# Designing a minibinder against a bacterial swivel-domain protein

The target was an aconitase A/isopropylmalate dehydratase small subunit swivel domain-containing protein from Roseobacteraceae, possibly just one domain of it.

Target sequence: MKIDGKTHAFGDKIDTDLLSPGAYMKGPINEMAKHCLEAVDPDFTNRAEPGDIVTAGFEFGTGSSREQAASCLILNGIGCVLARSFARIFYRNALNLGLPVMVCPTAHEIAPGTRLTVDPLAGTATEEGGRVHDCEPIPERLMDMVAAGGLIPYLEKTRIT

Starting 73-residue minibinder: HLSPEEQEEQMLGAVPAYQRLMEKYPDNEKVRDALTDKFWEINLAYLAGKLELGGETAAERLEKIAEEVEAAQ

The target's site combined hydrophobic helical residues (I89, L95, L142, M145, L151, I152, Y154, L155) with polar R88, R92, N96 and R141. Loops at S64–R66 and R159–T161 flanked it. The binder met it with its first and second helices.

All structures and binding effects here were computed, not measured. Each design was compared with the template, the best design up to that point.

## L12->F + F39->I

L12->F + F39->I gave a poorer predicted binder. In the template, binder L12 on helix 1 lay against target R159, and F39 on helix 2 against target L151. Both swaps kept hydrophobic character but changed shape. No reliable pose emerged, so the new contacts were unknown.

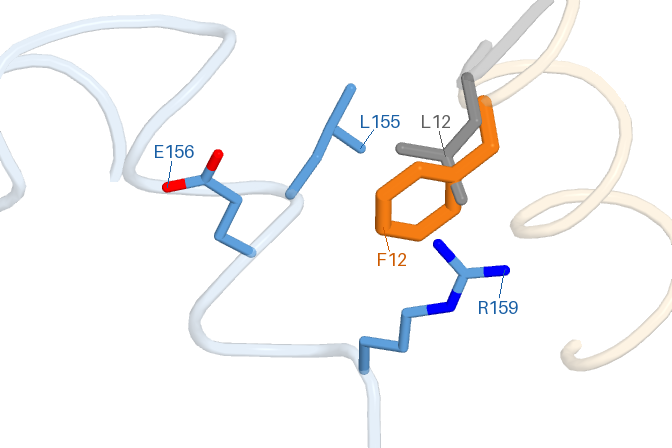
L12->F near target L155, E156 and R159, with the old side chain gray, the new one orange and target residues blue. Only one of the repeated predictions is pictured each time, with dashes for its possible hydrogen bonds; a bond that most other predictions lack is treated as absent in the text.

## M11->R + D37->N

With M11->R + D37->N, predicted affinity was far lower. Binder M11 had rested on target L155, while D37 formed salt bridges with target R88 and R92. The placement became uncertain; adding charge beside a leucine and removing it opposite arginines could each have hurt.

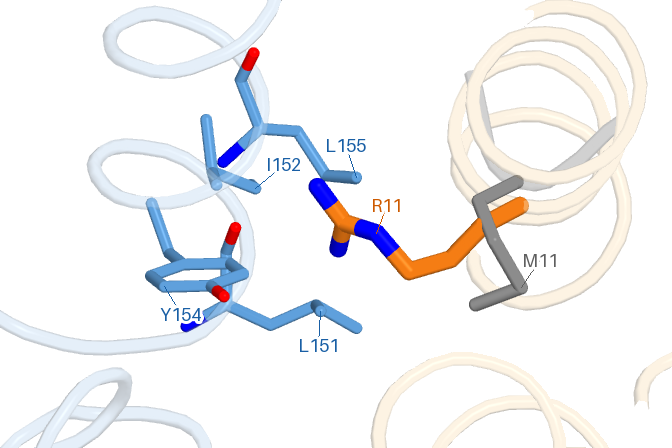
M11->R overlaid on the template's pose, near target L151, I152, Y154 and L155.

## R32->N + G49->Y

R32->N + G49->Y was expected to reduce affinity greatly. Binder R32 had hydrogen-bonded to target S65, and loop residue G49 only grazed target R141. Asparagine has less reach, and tyrosine restricts a loop more than glycine, but no dependable pose tested either explanation.

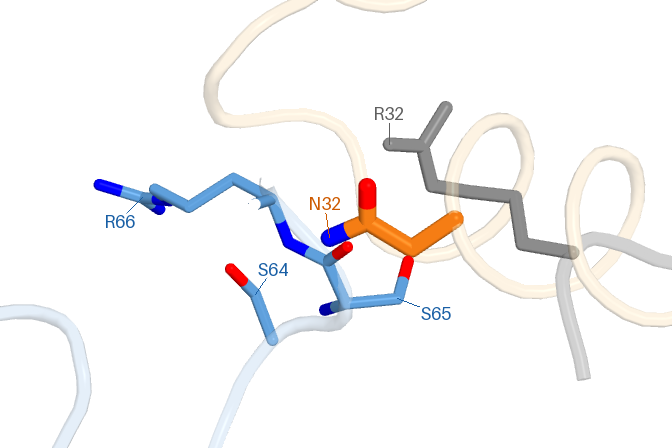
R32->N overlaid on the template's pose, beside target S64, S65 and R66.

## E9->P + M22->F

E9->P + M22->F made a much poorer predicted binder, with no settled position. Binder E9 had formed a salt bridge with target R159, whereas M22 hardly met target S65. Proline removed the charge and may have distorted helix 1.

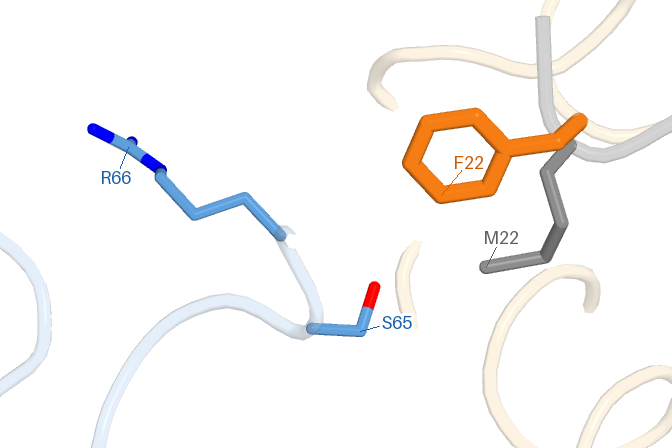
M22->F overlaid on the template's pose, near target S65 and R66.

## F39->L + N43->H

Predicted affinity was much lower with F39->L + N43->H. Both binder residues had touched target L151, and N43 also hydrogen-bonded to target N96. The smaller leucine or bulkier histidine may have spoiled this fit, though the pose was too uncertain to tell.

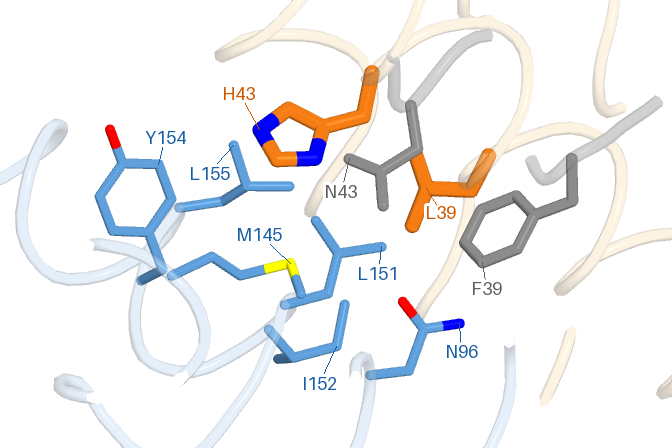
N43->H + F39->L among target N96, M145, L151, I152, Y154 and L155.

## D33->S + E63->L

D33->S + E63->L gave a better predicted binder and became the template. On helix 2, binder position 33 traded a salt bridge with target R88 for a hydrogen bond to it. Position 63, on helix 3, made no lasting target contact before or after. These contacts did not explain the gain, although leucine might have stabilized the binder's fold.

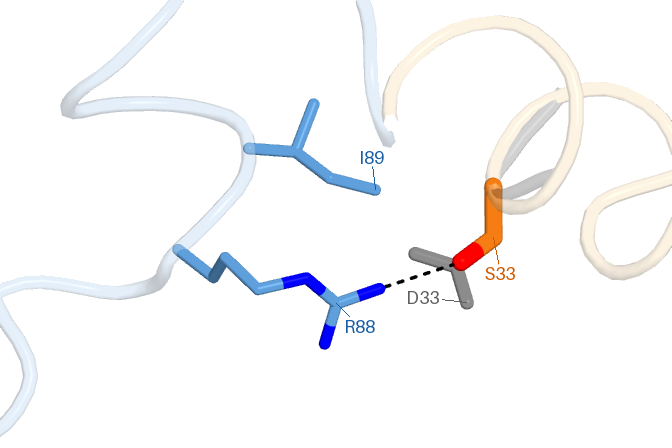
D33->S beside target R88 and I89.

## N43->T + E56->P

N43->T + E56->P was expected to reduce affinity sharply and yielded no trustworthy pose. Shorter, branched threonine may have lost binder N43's hydrogen bond to target N96. E56 had no regular target contact, but proline could have reshaped its loop.

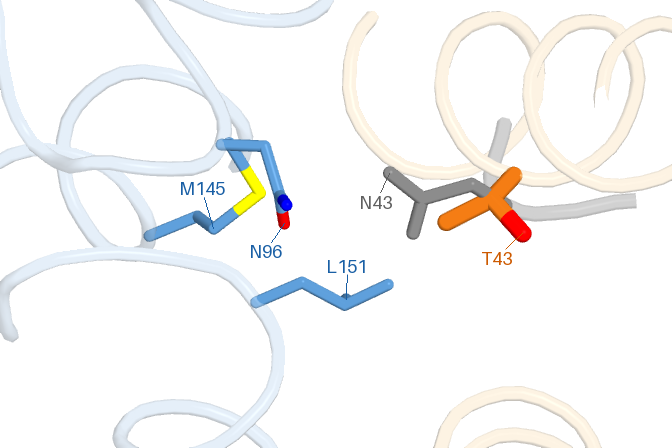
N43->T near target N96, M145 and L151.

## Y46->L + E56->P

For Y46->L + E56->P, predicted affinity was far lower and the placement unresolved. Binder Y46 had covered target Y154 and L155, and leucine offered less surface. Because this design shared E56->P with the previous one, the proline might have accounted for both losses.

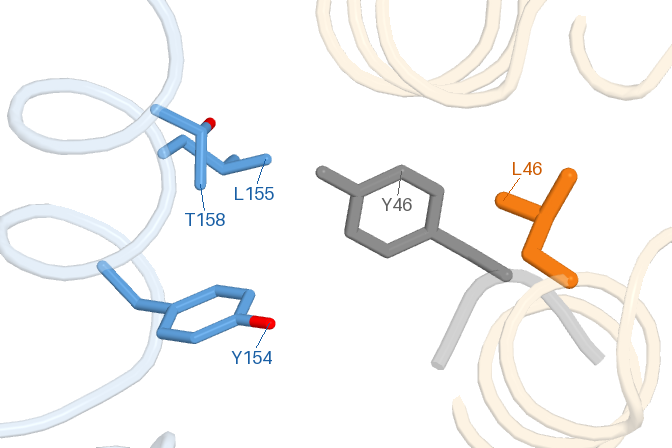
Y46->L overlaid on the template's pose, near target Y154, L155 and T158.

## L12->W + W40->F

L12->W + W40->F was expected to enhance affinity greatly, and both swaps joined the template. Binder W12 kept leucine's contacts with target L155 and R159 and added E156. F40 kept target R92, L95 and L142 but no longer reached N96.

Binder E5 now met target I160 and T161, and E8 moved its backbone hydrogen bond from target R159 to I160. Meanwhile, binder E8 lost its packing on target T158, and Y46 on Y154. The broader ring at 12 or the smaller one at 40 may have seated the binder better; neither was tested alone.

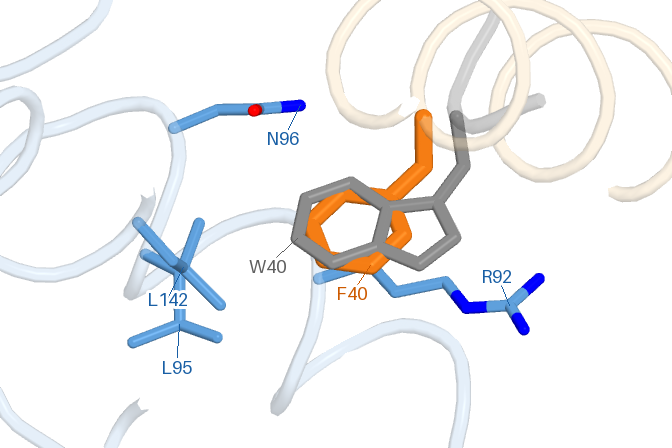
W40->F among target R92, L95, N96 and L142.

## L44->M + E67->K

A much poorer predicted binder came from L44->M + E67->K. Binder L44 had leaned on target L142, while E67 on helix 3 had no persistent target contact. Methionine's flexibility or the charge reversal could have mattered, but the doubtful pose left the cause open.

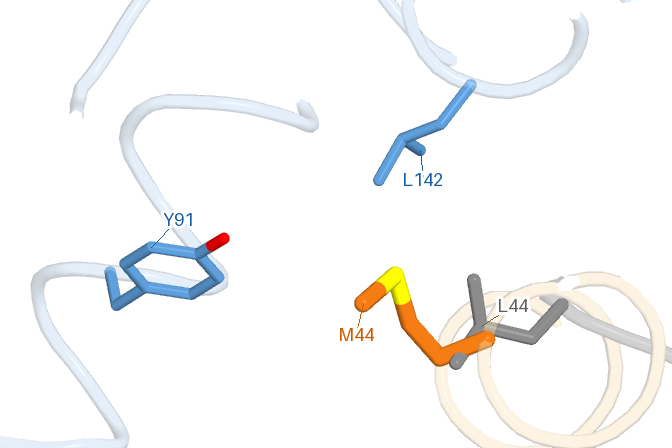
L44->M near target Y91 and L142.

## P4->M + R32->S

P4->M + R32->S left predicted affinity far lower, without a credible pose. Binder P4 had only brushed target I160. Serine, like asparagine earlier, may have been too short to preserve R32's hydrogen bond to target S65.

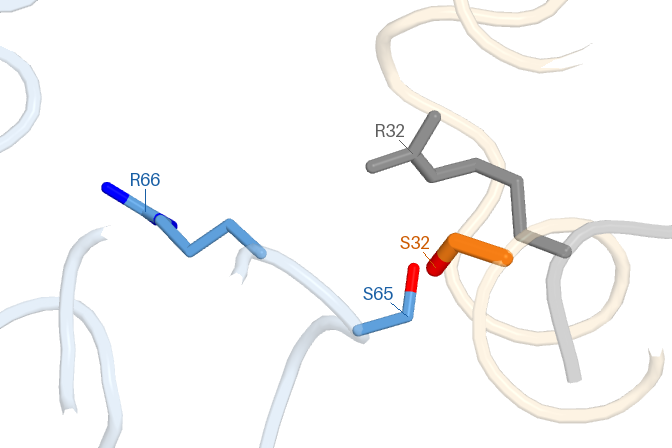
R32->S overlaid on the template's pose, near target S65 and R66.

## V15->I + E29->N

V15->I + E29->N was expected to reduce affinity substantially. Binder I15 added target L151 to valine's contact with I152, and F40 regained target N96. However, N29 lost glutamate's contact with target S64 and its hydrogen bonds to S65. Binder E5 also left target I160 and T161, and E8 lost its bond to I160's backbone. The extra packing apparently could not offset losses at both flanks.

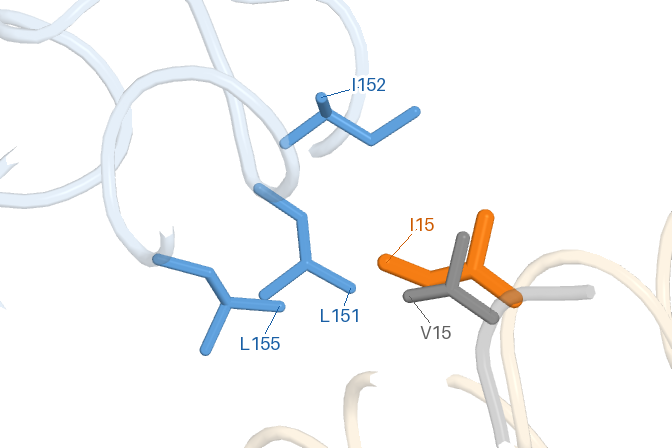
V15->I beside target L151, I152 and L155.

## S33->K + L47->R

With S33->K + L47->R, the design was a far poorer predicted binder and lacked a convincing pose. Binder S33 had by now settled against target I89, and L47 against target R141, L142, M145 and Y154. Both swaps brought positive charge near target arginines, plausibly causing repulsion.

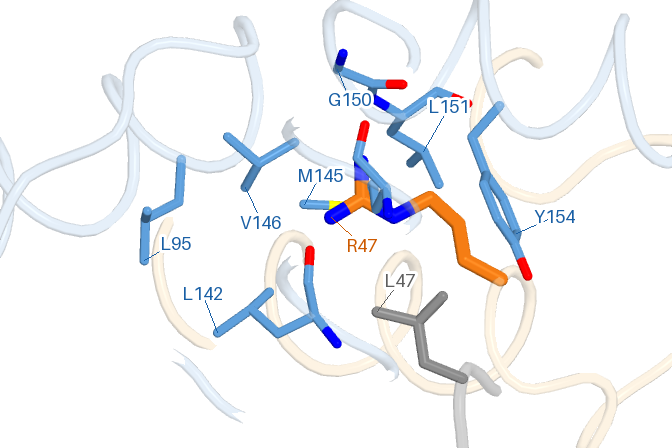
L47->R overlaid on the template's pose, near target L95, L142, M145, V146, G150, L151 and Y154.

## W12->Y + F39->L

Predicted affinity was much lower for W12->Y + F39->L, and no clear pose formed. Smaller side chains may have reduced binder W12's coverage of target L155, E156 and R159, or F39's of L151. F39->L had also appeared in an earlier loss, so tyrosine's role remained unclear.

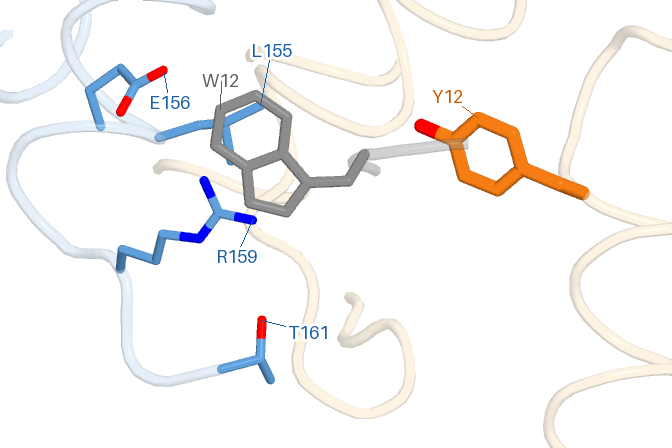
W12->Y overlaid on the template's pose, near target L155, E156, R159 and T161.

## S33->E + F40->V

S33->E + F40->V was expected to reduce affinity markedly, with an uncertain placement. Glutamate added bulk and charge where binder S33 had touched target I89, though R88 lay nearby. Valine was probably too small to span target R92, L95 and L142 as F40 had.

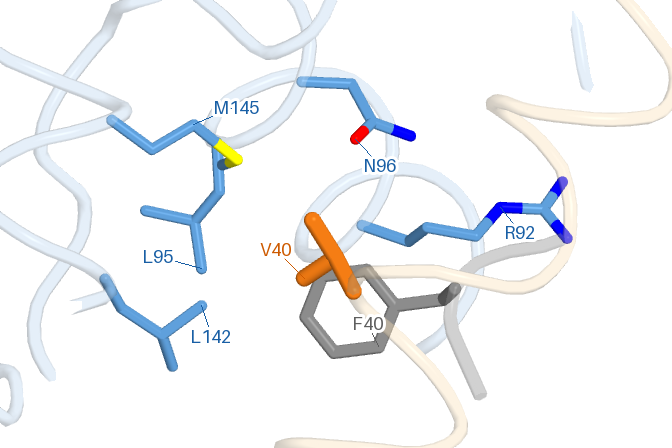
F40->V among target R92, L95, N96, L142 and M145.

## F39->Y + F40->A

F39->Y + F40->A produced a much poorer predicted binder that could not be placed reliably. Tyrosine added a hydroxyl to the binder ring facing target L151. Alanine removed the ring against target R92, L95 and L142, likely leaving a gap.

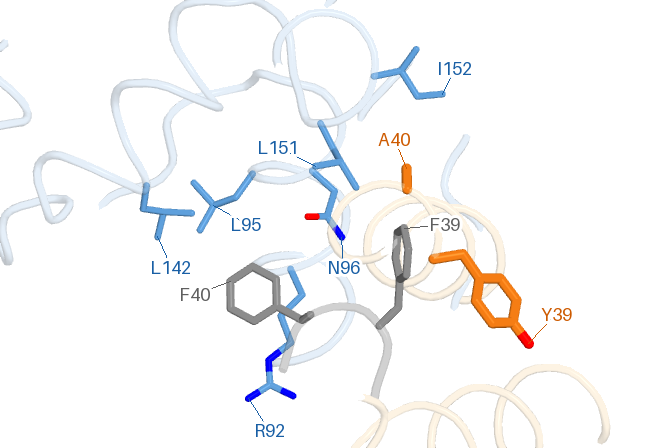
F40->A + F39->Y overlaid on the template's pose, near target R92, L95, N96, L142, L151 and I152.

## E8->I + E29->I

With E8->I + E29->I, predicted affinity was far lower. Binder E8 had hydrogen-bonded to target I160 and T161, whereas I8 merely skimmed T158. I29 lay on target I89 instead of bonding to S65, and binder E5 lost target I160 and T161. Binder W12 gained target I152 and Y46 regained Y154, but hydrophobic contact seemed a poor substitute for hydrogen bonds that isoleucine's side chain cannot make.

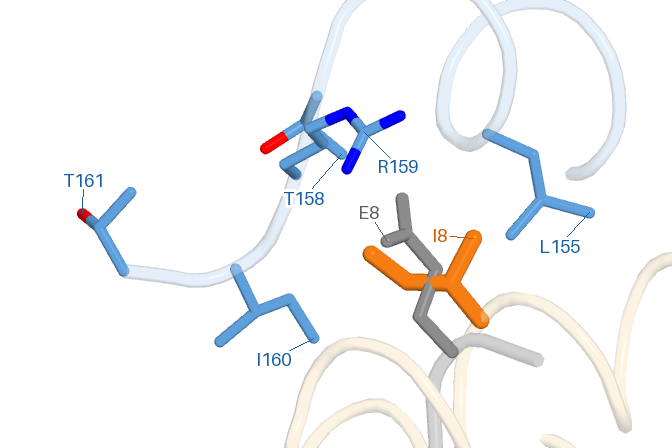
E8->I near target L155, T158, R159, I160 and T161.

## The final design

The best design carried D33->S + E63->L and L12->W + W40->F. It was a far better predicted binder than the start, with a confidently modelled interface.

Final sequence: HLSPEEQEEQMWGAVPAYQRLMEKYPDNEKVRSALTDKFFEINLAYLAGKLELGGETAAERLLKIAEEVEAAQ

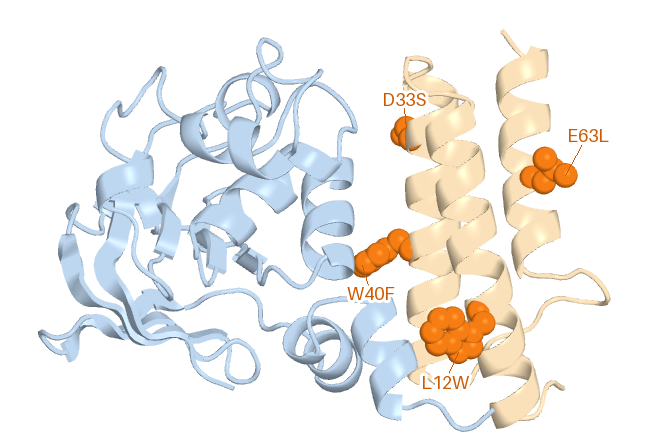
The final complex, with the target pale blue, the binder pale orange and side chains differing from the start as orange spheres.

## What this target wants from a binder

The predictions favored a hydrophobic center held by polar flanks, though paired swaps made each position's preference an inference. Aromatic binder side chains suited the center: W12 over target L155, E156 and R159, F39 on L151, F40 over R92, L95 and L142, and Y46 on L155. Nonpolar M11, V15, L44 and L47 covered the surrounding hydrophobic surface.

On the polar side, the favored design kept binder E8 bonded to target I160 and T161, and the long E29 and R32 bonded to S65. Acidic D37 faced target R88 and R92, N43 bonded to N96, and a small serine at 33 sat against I89.

The predictions argued against shrinking binder position 40 to valine or alanine, altering F39 or N43, shortening R32, or replacing E8 and E29. They also disfavored designs adding prolines at 9 or 56, or positive charge against the hydrophobic patch or near the target's arginines.